# Fitting a nanobody to a Streptomyces anti-sigma factor

The target was an anti-sigma regulatory factor from Streptomyces, a protein of the Ser/Thr kinase type. The binding site spread across a helical face, part of a strand and the loop that forms the protein's C-terminal tail.

Target sequence: MLGCDITEPRLRCVLPFKAVPEQMALLRRTTAKQLRQWGTPDVIEDAELLVTELASNVVKHVGEGEPATLILEWNKGRLRLEVHDTSPVSPSLDEADGDQECGRGLHLIAFVATDWGTAHTAVGKAVWCEVVPAAEGAL

The binder was a nanobody of 115 residues, numbered here in simple sequence order and not by an antibody scheme.

Starting sequence: QLQLVESGGGLVQAGGSMRLSCAASRNIEDAIMGWHRQAPGKQRELVAKISDESILVADSVKGRFTISRDNTKNTVYLQMNSLKVEDTAVYYCAALDKSIRKAYWGQGTQVTVSS

Predicted starting complex, target first:
Amino acid sequence: MLGCDITEPRLRCVLPFKAVPEQMALLRRTTAKQLRQWGTPDVIEDAELLVTELASNVVKHVGEGEPATLILEWNKGRLRLEVHDTSPVSPSLDEADGDQECGRGLHLIAFVATDWGTAHTAVGKAVWCEVVPAAEGAL
Amino acid sequence: QLQLVESGGGLVQAGGSMRLSCAASRNIEDAIMGWHRQAPGKQRELVAKISDESILVADSVKGRFTISRDNTKNTVYLQMNSLKVEDTAVYYCAALDKSIRKAYWGQGTQVTVSS
Repeated sequence: MLGCDITEPRLRCVLPFKAVPEQMALLRRTTAKQLRQWGTPDVIEDAELLVTELASNVVKHVGEGEPATLILEWNKGRLRLEVHDTSPVSPSLDEADGDQECGRGLHLIAFVATDWGTAHTAVGKAVWCEVVPAAEGAL
Repeated sequence: QLQLVESGGGLVQAGGSMRLSCAASRNIEDAIMGWHRQAPGKQRELVAKISDESILVADSVKGRFTISRDNTKNTVYLQMNSLKVEDTAVYYCAALDKSIRKAYWGQGTQVTVSS
């Protein structure tokens, strides 16, 4: 299949990147643009937060300049974000002190995402998370 | 600094109801507030979150749990109805300050549902 594997009713985009701090704004802009094109603007704010944390974790804990891949998928009202990197070490909330840099980003992911997790891959791991649009009418 | 203190947990029979409260140390009007839970041996999961504009409730508790807040008391509530044994967990209040990308967590309160 193509680099963006689109199967109905699923929308999918695959974006390779280098894990450098200078690319965070580009990743956010590209994510927002893709979600607007998919007609899913309600998840853009959460997605920008999550992309930033996922990519920053690669910079901080895998290595600056390391190859990574962002995958976006919209399916059945859910946005899935995955960042694939070359480190086999899976993150855990229980490993983190609230003051530790590594744990701080993961606590933000755990709060923002509806669900999250990890998977081992042939070259390292993927950290994934999912968000849904929130309902209108909060007090 | 934002401090969160949960209360209202305890032992309840299946089918019963319980209300959790979370008192914040300062104004929470601009924060996203939430409840998460962690059962033994499981990953902490989102239960519900609330902001000025929206509410999200996890599918596993939709129709049974309701999140609300009282900004004048800087307090967030989780009303839990039709409780099941699988709802047994430590429940944590959480707040997100999006401007500095920082989440704050309470110490947690134990909820135990007996059959």

Every structure and every change in binding described below was computed, not measured in a lab.

At the start, binder residues I32, H36, A94 and L96 gathered around the target's F111. In the binder's CDR3 loop, K98 and R101 formed salt bridges with target E45 and E53, respectively. In CDR2, K49 paired with target D46, while I55 and L56 lay along the tail. From the framework, Q43 and W105 made hydrogen bonds to target W116 and H107. In each round, a script chose edits and applied them to the running best.

## The binder's loops along the helical face

Round 1 tried K49Q/S51R/L96I/K98R, and the binder bearing these edits was predicted to perform like the running best, the starting design. Binder Q49 gave up the lysine's salt bridge to target D46 and leaned on F111, while the new R51 reached target E45 and D46. Binder I96 held on to target F111 but not L108, R98 kept the bridge to target E45, and R101 lost its bridge to target E53. Gains and losses may have cancelled, and the edits were not kept.

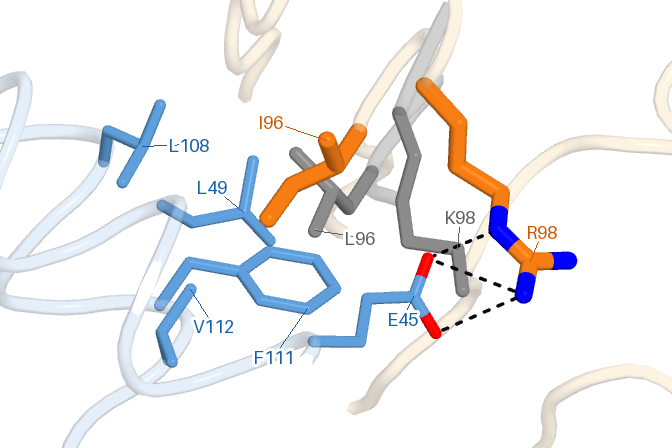
L96I and K98R near target E45, L49, L108 and F111, with old side chains in gray, new ones in orange and target residues in blue. These views use one predicted model apiece and draw its polar contacts as dashes; a bond that most other predictions lack is treated as absent in the text.

Round 2 made the edit M33L, after which predicted binding was essentially unchanged. Methionine and leucine at this CDR1 position both only grazed target F111. Exchanging one hydrophobic side chain for another so lightly engaged probably altered little, and M33 stayed.

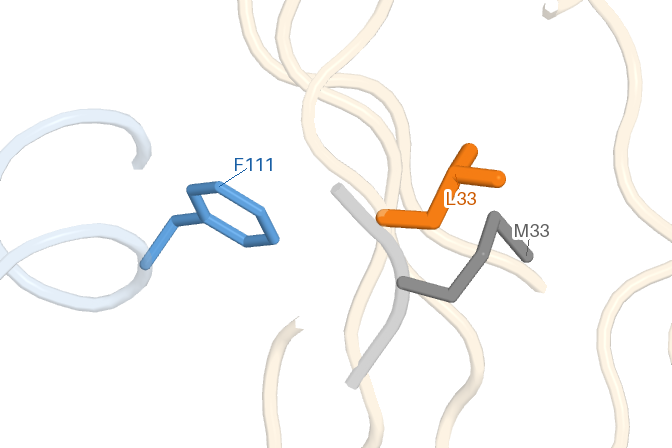
M33L beside target F111.

Round 3 examined K98R alone, and the computed result was parity with the running best. The lysine had formed a salt bridge with target E45. Arginine preserves the positive charge, but it could not be placed reliably, so its contacts offered no explanation. The starting design remained the running best.

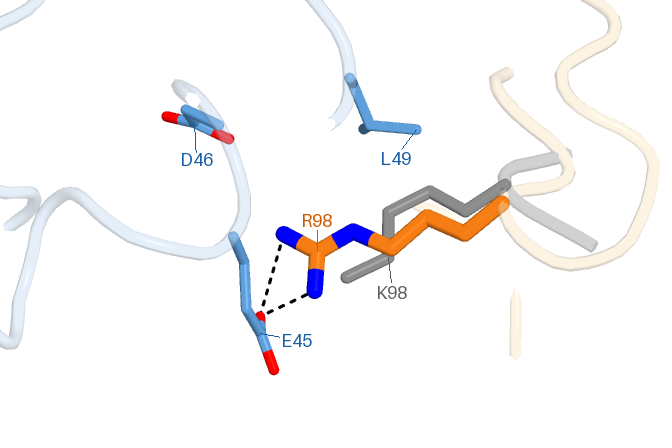
K98R with target E45, D46 and L49.

In round 4, the modelled affinity of the I50T/S54G/I55L/R101Q variant declined relative to the running best. Binder I50 and S54 had brushed the target's tail, I55 had bonded backbone to backbone with target A135, and R101 had paired with target E53. Where the replacements sat was uncertain. Glycine can loosen a loop and glutamine lacks arginine's charge, but the loss could not be traced to any one edit. All were discarded.

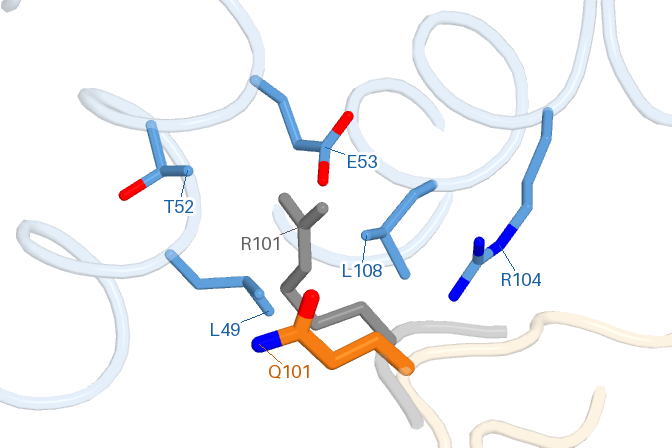
R101Q among target L49, T52, E53, R104 and L108.

Following K98N in round 5, the binder was expected to hold the target less tightly. No dependable placement emerged for the asparagine. It is shorter than lysine and uncharged, so the likely cost was the salt bridge to target E45, which would fit arginine having been tolerated here. K98 was retained.

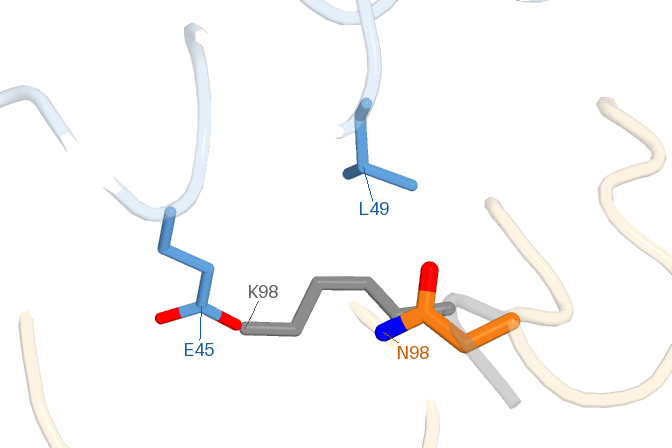
K98N next to target E45 and L49.

## Target F111 and the nearby acidic patch

Round 6 introduced I32D, and the binder bearing it outperformed the running best in the prediction. This CDR1 residue rested against target F111 both before and after. Elsewhere, binder W105 gained a hydrogen bond to the backbone of target H107, and binder I55 came away from target A138.

Aspartate is an unusual partner for an aromatic ring, and the local contacts did not explain the gain. A small shift in how the nanobody sat is one possibility. I32D was carried forward.

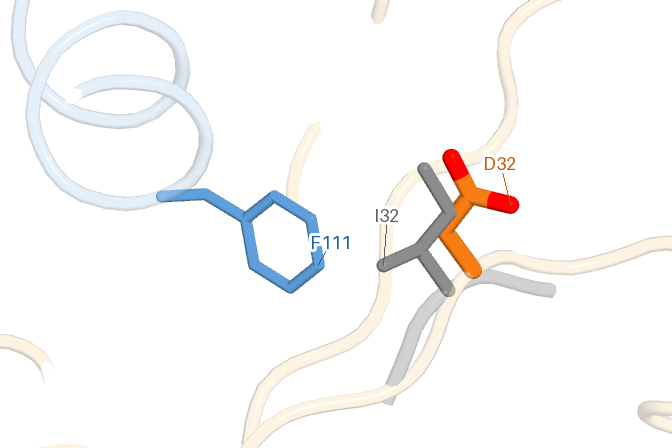
I32D beside target F111.

Round 7 returned to K98R, now alongside D32, and predicted binding improved. The lysine had engaged only target E45. The arginine kept that pairing, extended it to target D46 and lay against target L49. Its broad, charged tip can serve neighbouring acids at once while its stem covers a hydrophobic surface, which plausibly explains the gain.

The same edit had made no clear difference in round 3, so its value appeared to depend on I32D. The running best now carried I32D/K98R.

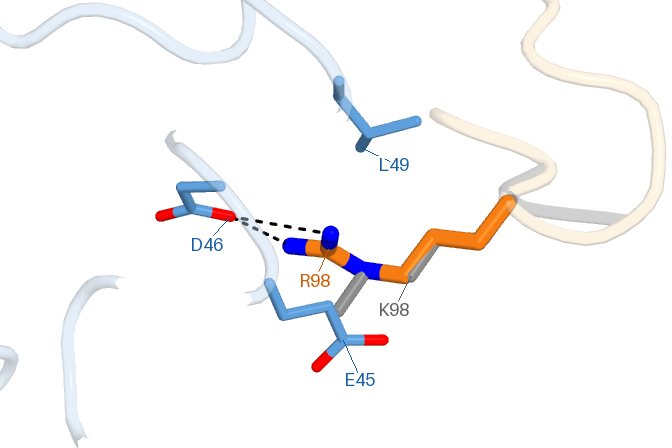
K98R shown with target E45, D46 and L49.

Round 8 tested A94M, and the result was a large predicted loss relative to the running best. At the base of CDR3, methionine contacted target F111 as alanine had. Farther along the loop, however, binder R98 lost its packing and salt bridge with target E45, and binder R101 left target L49. The larger side chain probably lacked room beside F111 and displaced the loop. Alanine stayed.

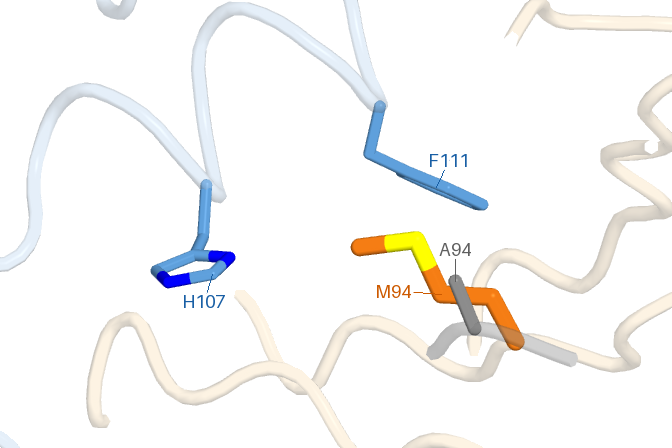
A94M near target H107 and F111.

## CDR2 and the target's tail

In round 9, the computed affinity of the E53T/S54T/I55V/V57Y variant improved over the running best. Binder E53 had made no lasting contact, whereas T53 formed backbone hydrogen bonds with target G137 and A138. Binder T54 settled against target A134, A135 and E136, where serine had only skimmed A134. Position 55 exchanged its contact with target L139 for packing on A138 and a backbone bond to A135. Position 57 stayed clear of the target.

Threonine and valine both favor an extended backbone, which may have helped CDR2 line up with the tail. No edit was isolated, so the credit went to the set, and all four joined the running best.

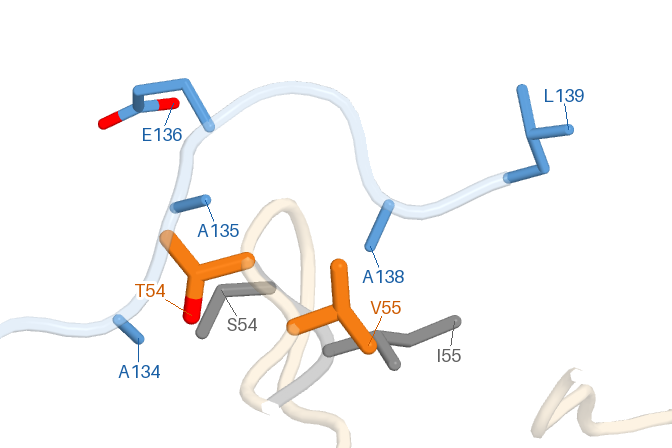
I55V and S54T along target A134, A135, E136, A138 and L139.

With I50V/T53P/A103G in round 10, the binder was predicted to bind much less tightly. Binder P53 lost the backbone bonds to target G137 and A138, and the adjacent T54 slipped off target A134. Binder V50 lost a faint contact with target A138, and G103 in CDR3 lost alanine's packing against target L108. A new hydrogen bond from binder H36 to target A110 evidently did not compensate.

Proline has no backbone NH to donate and constrains the chain, making it a natural suspect, though the other edits may have contributed. The set was dropped.

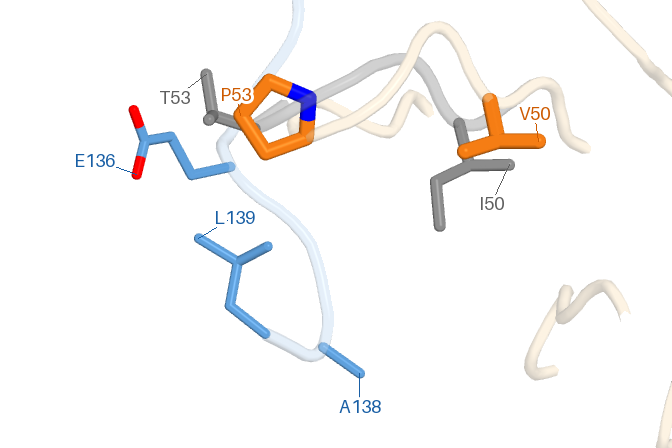
T53P and I50V near target E136, A138 and L139.

Round 11 tried T54R, and the binder bearing it was modelled as performing like the running best. Arginine kept threonine's packing along the tail and added salt bridges to target D42 and E136, with new hydrogen bonds appearing elsewhere. Against that, binder R98 lost its bridge to target E45, and binder D32 came close to the similarly negative target D46. What was gained at the tail may have been paid for on the helical face. T54 remained.

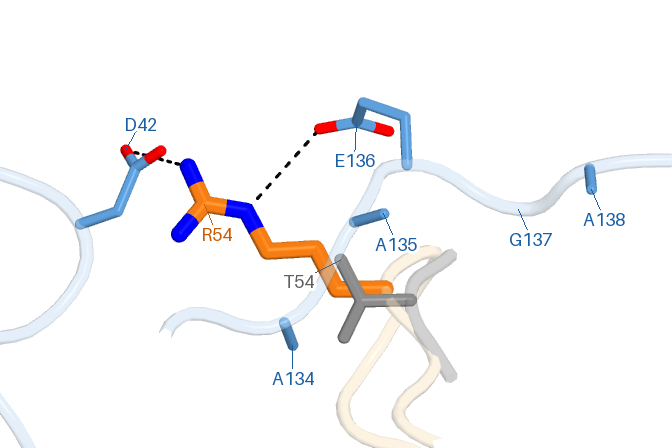
T54R with target D42, A134, A135 and E136.

## Across the CDR3 and CDR2 surfaces

After R101Y in round 12, predicted binding was sharply reduced. Tyrosine still lay against target L49 but could not reproduce arginine's salt bridge to target E53. Over in CDR2, binder T53 also lost its backbone bond to target A138. Either the missing charge or the fit of a rigid ring could have mattered, and this round alone could not separate them. The edit was rejected.

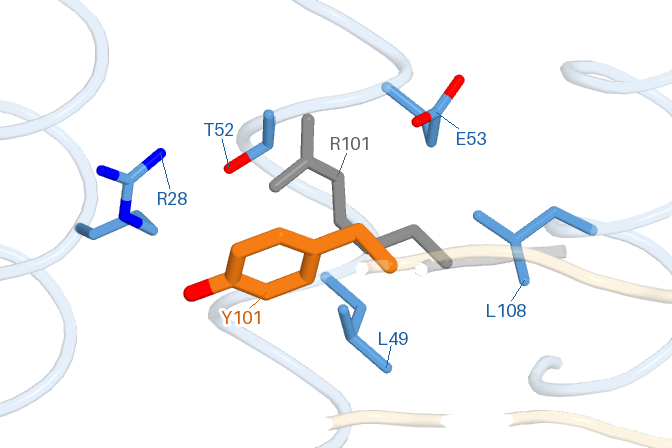
R101Y among target R28, L49, T52, E53 and L108.

Round 13 examined L56V, and the computed result was a loss relative to the running best. Leucine had spanned target V132 and A134, while the shorter valine reached only A134. Binder K49 traded its packing on target F111 for a salt bridge with D46, binder A103 left target L108, and binder W105 lost its bond to the backbone of target H107. Leucine's reach seemed to help seat the wider interface, and it was kept.

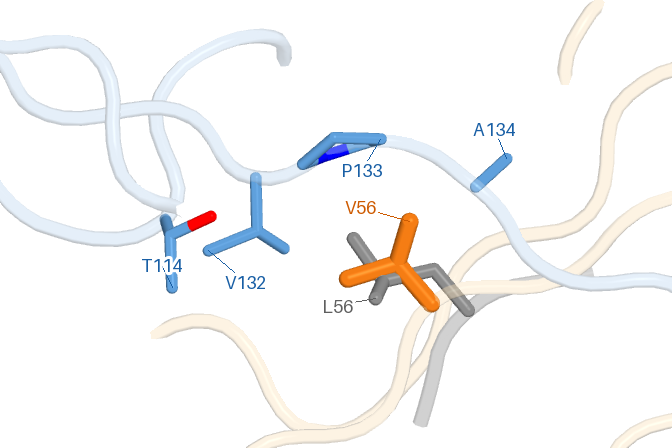
L56V near target T114, V132, P133 and A134.

In round 14, the predicted affinity of the A31L/S51G/R101A variant rose above that of the running best. Binder positions 31 and 51 had no persistent contact before or after. A101 gave up the salt bridge to target E53 and only brushed target L49 and L108. Binder T53 gained a hydrogen bond to target E136, while binder L96 and A103 stopped packing against target L108.

These contacts did not readily explain the gain, and no single edit could claim it. They did suggest that the salt bridge from position 101 was dispensable in this setting, so tyrosine's earlier trouble may have been its bulk. All three edits were carried forward.

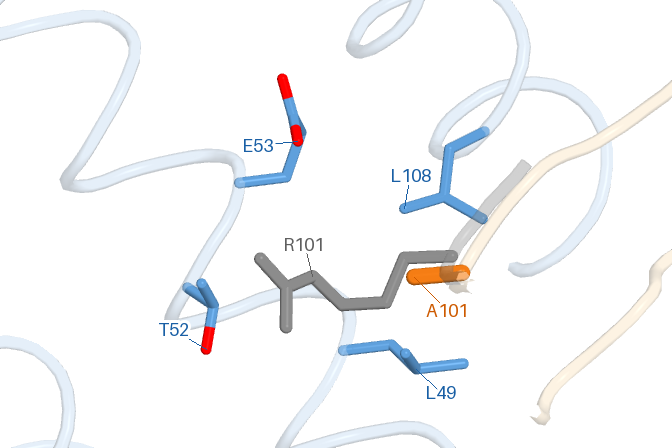
R101A with target L49, T52, E53 and L108.

Following T53S/V55T/L56N/A103G in round 15, the binder was expected to bind far less tightly. Binder S53 and T55 preserved the backbone pairing with the tail, but positions 53 and 54 lost their hold on target E136. Binder N56 replaced leucine's hydrophobic packing with a hydrogen bond to the backbone of target V132. G103 made only slight contact, and binder K49 disengaged from target F111.

Losing leucine at position 56 echoed round 13, and A103G had also been part of round 10, but the blame could not be divided. The running best stood.

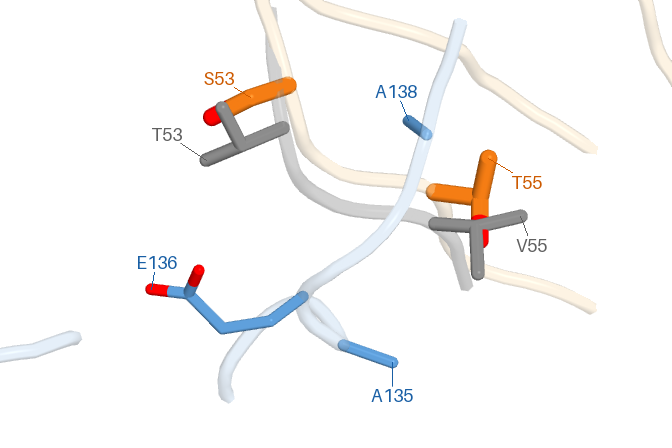
T53S and V55T beside target A135, E136 and A138.

Round 16 brought D52T, and the binder bearing it matched the running best in the prediction. Aspartate and threonine each made only glancing contact with target A138, so the charge at this CDR2 position seemed to matter little. D52 was left in place.

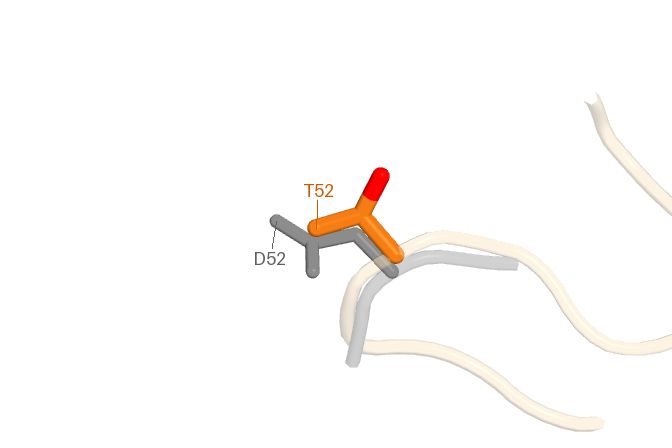
D52T, with no target residue near enough to be drawn.

Round 17 made the edit L96Y, after which modelled binding fell steeply. Leucine had rested against target F111, and the tyrosine could not be positioned with any certainty. Isoleucine had been tolerated among the edits of round 1, so a reasonable inference is that this spot accepts an aliphatic side chain more readily than a large ring with a polar tip. The edit was not kept.

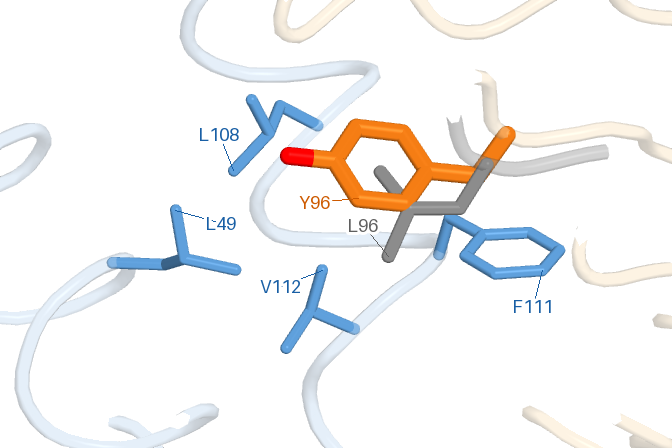
L96Y near target L49, L108, F111 and V112.

## The interface as a whole

The overall best was the design from round 14, which carried A31L/I32D/S51G/E53T/S54T/I55V/V57Y/K98R/R101A. It was predicted to bind far better than the start, with moderate confidence in the modelled interface.

Final sequence: QLQLVESGGGLVQAGGSMRLSCAASRNIEDLDMGWHRQAPGKQRELVAKIGDTTVLYADSVKGRFTISRDNTKNTVYLQMNSLKVEDTAVYYCAALDRSIAKAYWGQGTQVTVSS

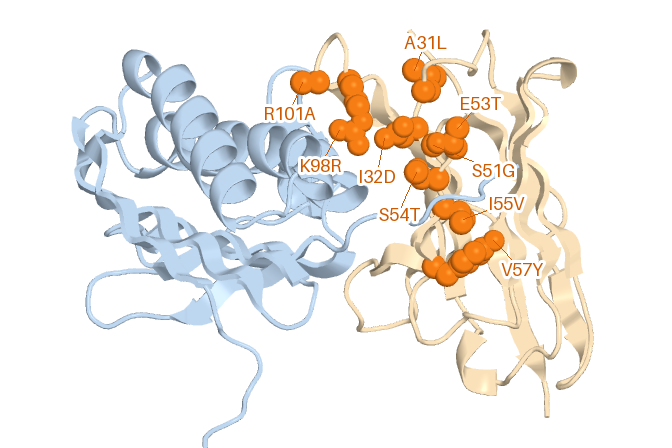
The whole final complex, with the target in pale blue, the binder in pale orange and side chains that differ from the start as orange spheres.

On the helical face, the predictions favored a close fit around target F111, with a small alanine at binder position 94, leucine at 96 and, less intuitively, aspartate over isoleucine at 32. Binder H36, K49 and W105 completed that enclosure. The target's acidic E45 and D46 called for a long, positive side chain at binder position 98, preferably arginine once D32 was present.

Along the target's tail, the predictions favored a CDR2 that could pair backbone to backbone, as it did with T53, T54 and V55, followed by a hydrophobic L56 long enough to reach target V132. Binder position 101 could be small, at least together with L31 and G51.

The changes to avoid were extra bulk at binder positions 94 and 96, tyrosine at 101, a short neutral residue at 98 and a shorter side chain at 56. Proline at 53, asparagine at 56 and glycine at 103 also looked risky, though they were only tried alongside other edits. New salt bridges brought no predicted benefit when existing ones were lost in exchange.